Client: The target is Ragulator complex protein LAMTOR5, with this sequence: MEAALEQHLEDTMKNPSIVGVLCTDSQGLNLGCCGSLSDKHAGVISILPQYAAKLTTDPTDVPVVCLESDNGTVMIQKHDHLTVAVHKVTS

The starting binder is this nanobody: QVQLQESGGGLVQPGGSLRLSCAASGGTSSLYPMSWVRQAPGEGREWVSSIILGNGNTFYADSVKGRFTIARDNVKNTLYLLMDSLKSDDTAVYYCAKSRYINPDEGPAHWGQGTQVTVSS

Structure prediction before any mutation:
């Protein structure tokens, strides 16, 4: 499982627009990361989509949190018990 | 098993140029970032530049933007740092690193031994 996740994260980094990736569980544990995202981001990344979900009225709606800045966009979405963050830059 | 060997350091006058090389060996992932980090006497380590091997994106510290260029020769498995318009503030030991992180000080990394760059009039 850890090796398969690690390979998936590395494959994601092959996209020329992606400069960082991180996966965390519901507790904020860093399950794996590469590039611009690291252990220090895991806690916040796990929490943001949980709070964002409180803004929706549809329980099946899985929001994507997009944080845009001068350093590109961080897109965060919860998938089951995992939260995945991808840091993209303008190509 | 990862081994990184820096070379190309030396003494140069202000305004001069230098090219550092980092030869990489061992079964390392070709997708991980590779980086240059420097340490001046009595200072902590300062991240200089990184390249994400999987997609070629490059990153530079503000202090070196426009003067330094990071590049990789995939055939030779060698990382370069082309340094132009050198200043005395660039005097440091320059280390090559390979890690998951753009800044290798944020977690586990493989480090070279370092090569000395001295910019002096």

How does it sit?

Consultant: All structures and binding changes here are a model's predictions, not measurements. Numbering runs sequentially along each chain, with no antibody scheme.

In CDR1, Leu31 rests against the target's helical Glu10 and Lys14, while Tyr32 hydrogen-bonds to target Glu6 and Glu10. In CDR2, Ile52 covers target Met13 and Val19, Phe59 also meets Val19, and Asn55 and Asn57 hydrogen-bond to the target backbone. In CDR3, Arg100 and Ile102 pair their backbones with target Gly35, and Tyr101 lies against target Cys33 and Ser38. Salt bridges join binder Arg100 to target Glu6 and binder Glu106 to target Lys40.

This design is our reference until a variant outranks it.

Client: What happens with Y32L and Y101S together?

Consultant: The pair ranks far worse, and the nanobody cannot be placed reliably. Leucine lacks the hydroxyl that Tyr32 offers the target's glutamates, and serine lacks the ring that Tyr101 sets against target Cys33 and Ser38. This round cannot tell which loss matters.

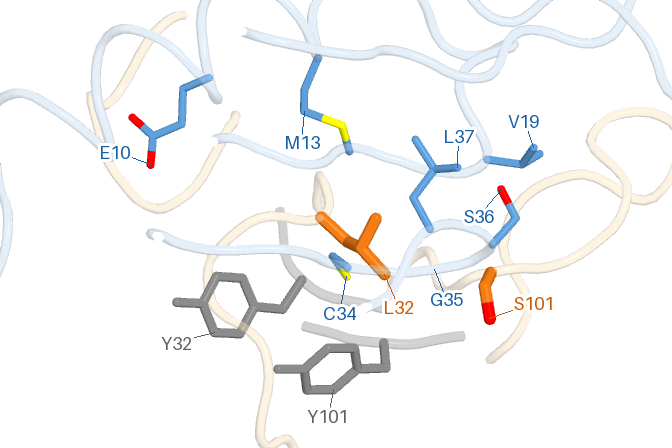
Y32L and Y101S with target Glu10, Cys34 and Gly35; old side chains are gray, new ones orange and target residues blue. These views use one predicted model apiece and draw its polar contacts as dashes; the discussion ignores those that don't recur across predictions.

Client: And G54A, in CDR2?

Consultant: It scores above the starting design and becomes the reference. Glycine only grazes target Met13 and Lys14, whereas alanine settles against Met13, so its methyl probably adds useful nonpolar contact. The gain comes despite losing the hydrogen bond from Tyr32 to target Glu10 and the salt bridge from Arg100 to target Glu6.

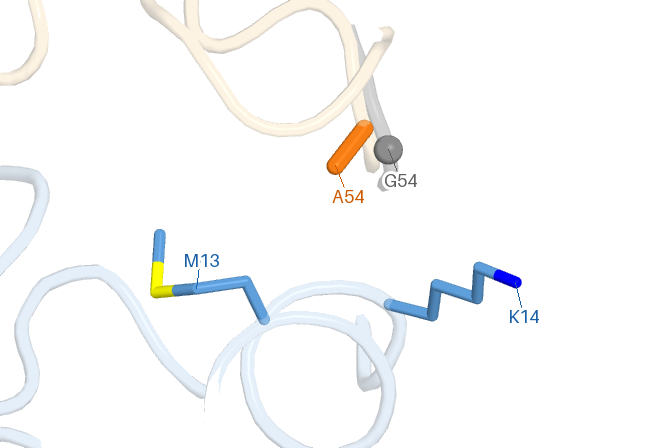
G54A beside target Met13 and Lys14.

Client: How about S29R with I102T?

Consultant: The calculation disfavors them, so neither is kept. Binder Ser29 brushes target Glu10, and arginine finds no lasting partner there. Thr102 retains the backbone bond to target Gly35 but loses isoleucine's contact with Ser36. Binder Arg100 regains its salt bridge while leaving target Cys33. Thinner packing at 102 may be the cost, though the two swaps are not separated.

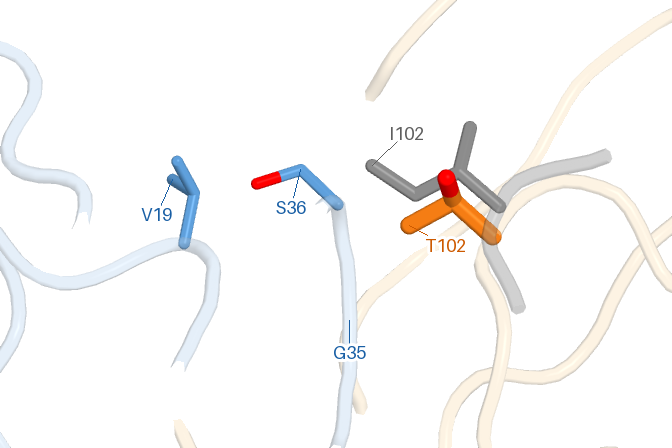
I102T with target Val19, Gly35 and Ser36.

Client: What does N55I do?

Consultant: It is predicted to be strongly deleterious. Binder Asn55 hydrogen-bonds to the backbone of target Met13, Asn15 and Ile18, where a helix gives way to a loop, and leans on Pro16. Isoleucine's side chain cannot make such bonds, which may be why no dependable pose emerges.

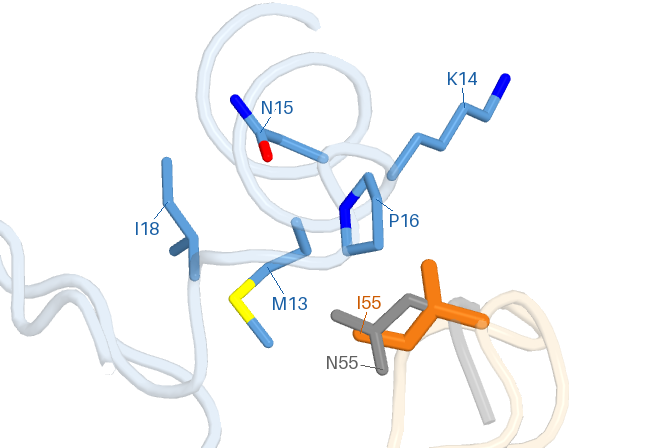
N55I laid onto the earlier design's pose, with target Met13, Asn15, Pro16 and Ile18.

Client: And N57R combined with Y101S?

Consultant: That combination ranks better, and both swaps join G54A in the reference. Arg57 preserves asparagine's bond to the target Pro16 backbone and its contact with Val19, and the longer side chain also reaches target Val89. Ser101 gives up tyrosine's packing and only skims target Gly35 and Ser38.

Elsewhere, binder Pro33 now meets target Cys34, while Arg100 touches target Met1 and recovers its bridge to Glu6. Neither swap can take the credit alone, but the ring at 101 is dispensable in this setting.

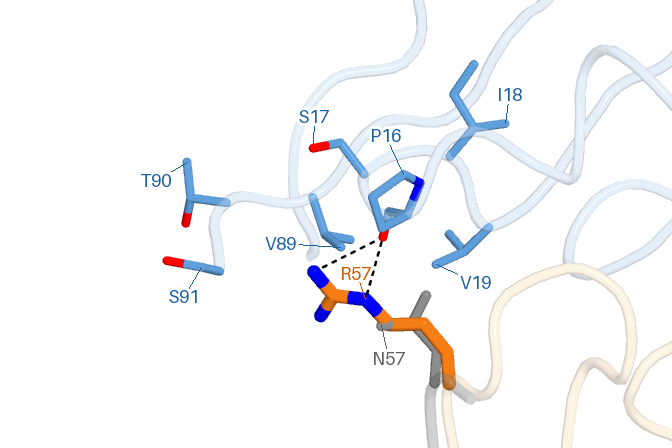
N57R with target Pro16, Val19 and Val89.

Client: What about Y32L alone on this reference?

Consultant: It scores far below the reference. Tyr32 hydrogen-bonds to target Glu6 and lies against Glu10; with leucine, the model finds no convincing placement. A hydroxyl-bearing ring seems to suit this acidic helix face better than a purely hydrophobic branch. This swap could therefore account for the first round's result.

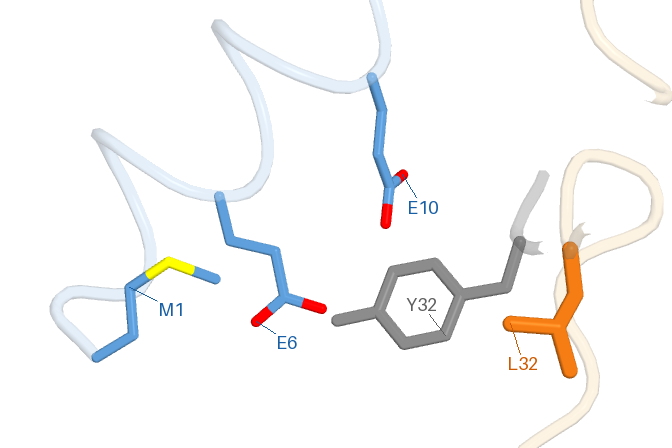
Y32L overlaid on the earlier pose, with target Met1, Glu6 and Glu10.

Client: How does A54L fare?

Consultant: It is heavily disfavored by the calculation. Ala54 sits against target Met13 and Lys14, and the leucine variant has no trustworthy pose. Since alanine outranks both glycine and leucine, I infer room for a methyl but little more.

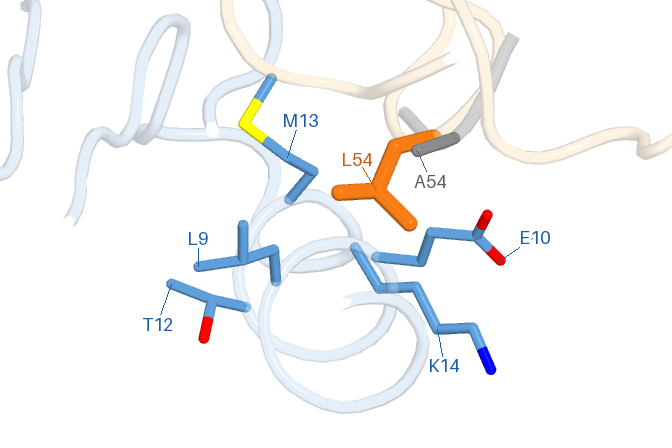
A54L on the earlier pose, with target Glu10, Met13 and Lys14.

Client: Next, I52V with R100K?

Consultant: Together they rank far worse, leaving the binding mode uncertain. Valine trims a carbon from the side chain covering target Met13 and Val19. Lysine keeps the charge of Arg100 but lacks the flat guanidinium group that pairs with target Glu6. Both swaps are conservative, and either or both could be responsible.

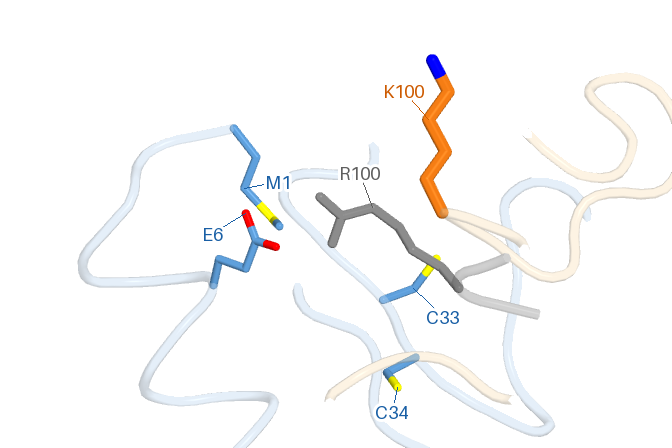
R100K on the earlier pose, with target Met1, Glu6 and Cys33.

Client: And R100V?

Consultant: The prediction is strongly deleterious. Binder Arg100 bridges to target Glu6, lies along Met1 and Cys33, and bonds through its backbone to Gly35. Valine could in principle keep that backbone bond, yet the variant has no settled pose, suggesting that arginine's charge or reach matters.

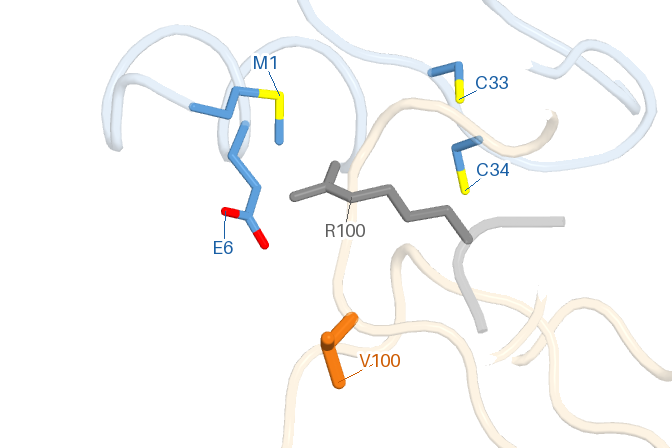
R100V superimposed on the earlier pose, with target Glu6, Cys33 and Cys34.

Client: What about serine there, R100S?

Consultant: This also scores far below the reference, with no reliable placement. Serine is polar, but it is uncharged and probably too short to replace arginine against target Glu6 and Met1.

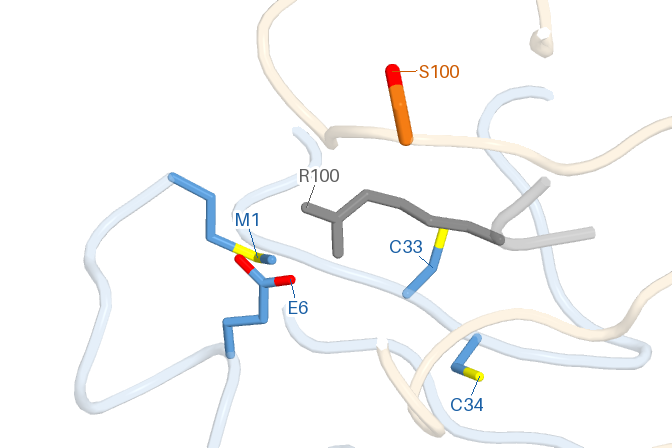
R100S on the earlier pose, with target Met1, Glu6 and Cys33.

Client: How does N55I do now that the reference carries Arg57 and Ser101?

Consultant: Again it ranks far worse. In this reference Asn55 still bonds to the same target backbone, and it touches target Lys14 as well as Pro16. The variant cannot be positioned with confidence in either background, so the nearby arginine apparently does not compensate for the missing amide.

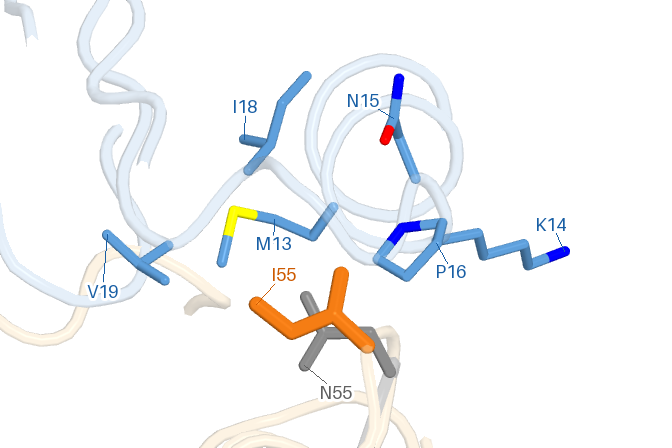
N55I overlaid on the earlier pose, with target Met13, Lys14, Asn15, Pro16 and Ile18.

Client: What follows from R57A?

Consultant: The calculation strongly disfavors it. Alanine loses the bond to target Pro16 and the contact with Val89, and hardly reaches Val19. Binder Pro33 also parts from target Cys34, and binder Ala54 from target Lys14. Asparagine and arginine both supply a hydrogen bond and packing here, which is probably what the position needs.

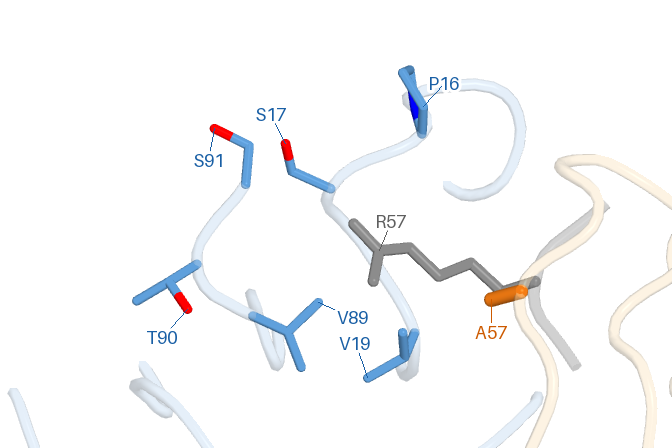
R57A with target Pro16, Val19 and Val89.

Client: And S101L?

Consultant: Leucine scores far below serine and yields no clear pose. Ser101 has only glancing contact with target Gly35 and Ser38, so lost contacts don't explain this. Nor does size alone, since the larger tyrosine fits in the starting design.

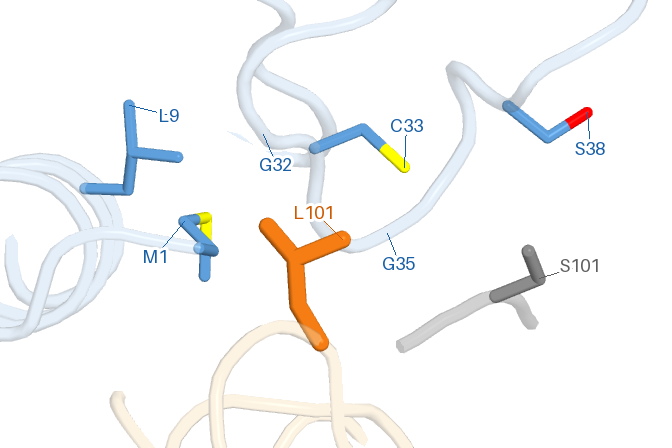
S101L on the earlier pose, with target Cys33, Gly35 and Ser38.

Client: What does F59K do?

Consultant: It is predicted to be highly deleterious, and the complex is no longer modelled with confidence. The Phe59 ring rests on target Val19. A flexible, charged lysine is presumably a poor cover for that hydrophobic spot.

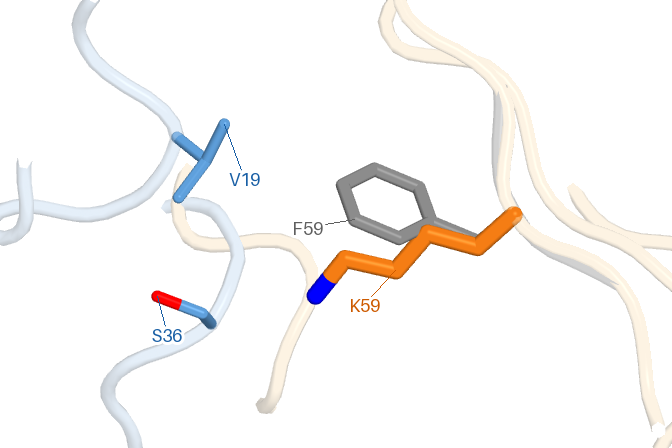
F59K on the earlier pose, with target Val19 and Ser36.

Client: How about R100N?

Consultant: It ranks far worse, without a dependable pose. Asparagine can donate hydrogen bonds but cannot form a salt bridge with target Glu6. Taken with valine and serine, it points to a need for a long, positive side chain.

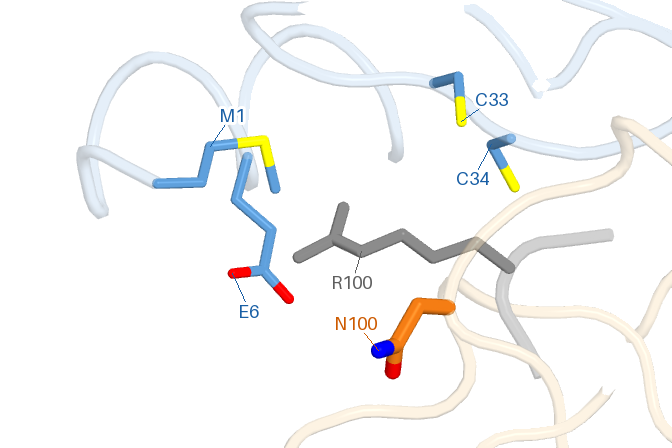
R100N laid onto the earlier pose, with target Met1, Glu6 and Cys33.

Client: And N55D?

Consultant: That swap is sharply disfavored, and its placement is unresolved. Aspartate has nearly the shape of asparagine but trades the amide's hydrogen-bond donor for a negative charge, a poor match for the target's backbone carbonyls. Isoleucine lacks that donor too, so its loss would explain both.

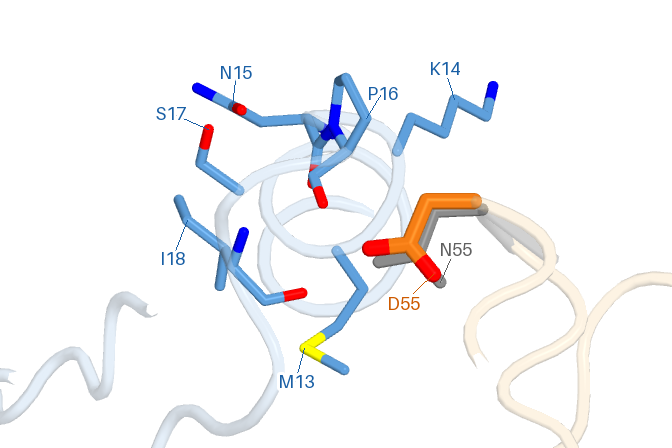
N55D on the earlier pose, with target Met13, Asn15 and Ile18.

Client: What happens with P33T, in CDR1?

Consultant: It ranks far better and becomes the reference. Pro33 presses against target Cys34, whereas threonine only brushes Cys34 and Gly35, so its own contacts don't explain the gain. Its neighbors change, however: binder Ser29 gains a hydrogen bond to target Glu6, and binder Leu31 gains packing against target Glu6 and Leu9.

Removing proline's backbone constraint may let CDR1 settle better along the helix. In exchange, binder Tyr32 loses its bond to target Glu6, Ala54 its contact with target Lys14, and Arg57 its contact with target Val89.

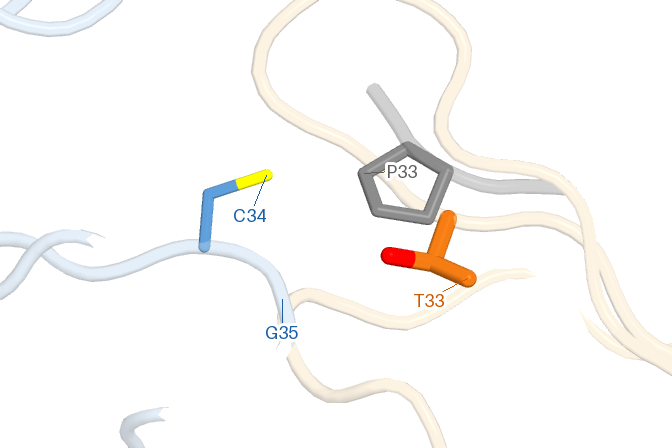
P33T with target Cys34 and Gly35.

Client: Which design is best overall?

Consultant: The one carrying P33T, G54A, N57R and Y101S, which scores far above the start and has a confidently predicted interface. Its sequence is: QVQLQESGGGLVQPGGSLRLSCAASGGTSSLYTMSWVRQAPGEGREWVSSIILANGRTFYADSVKGRFTIARDNVKNTLYLLMDSLKSDDTAVYYCAKSRSINPDEGPAHWGQGTQVTVSS

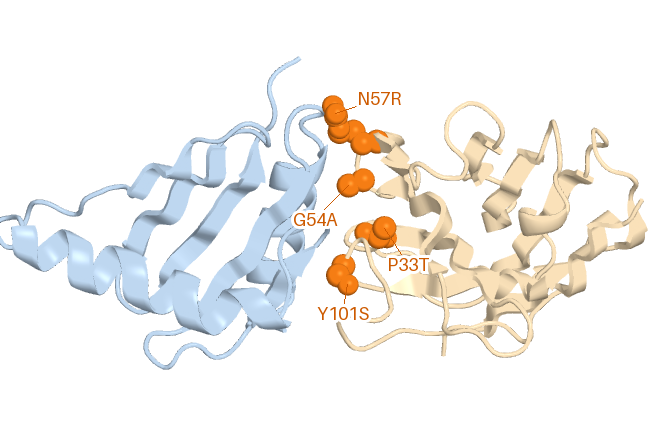
The whole final complex, with the target pale blue, the binder pale orange and the side chains changed by P33T, G54A, N57R and Y101S as orange spheres.

Client: So what does this target want from a binder?

Consultant: In CDR2, the predictions favor hydrogen-bond donors facing the target backbone from Met13 to Ile18: asparagine at 55, and arginine or asparagine at 57. They also favor hydrophobic cover for target Met13 and Val19, supplied by Ile52, Phe59 and a small alanine at 54.

In CDR3, they favor arginine at 100 to pair with target Glu6. The best design also retains backbone bonds from 100 and 102 to target Gly35, and the bridge from Glu106 to target Lys40. In CDR1, they prefer threonine to proline at 33, with Ser29 bonding to target Glu6 and Glu10 and Leu31 lying along that helix.

The calculation argues against isoleucine or aspartate at 55, shorter neutral residues at 100, alanine at 57, lysine at 59, and leucine at 54 or 101. Leucine at 32 is also disfavored, at least while the binder has proline at 33.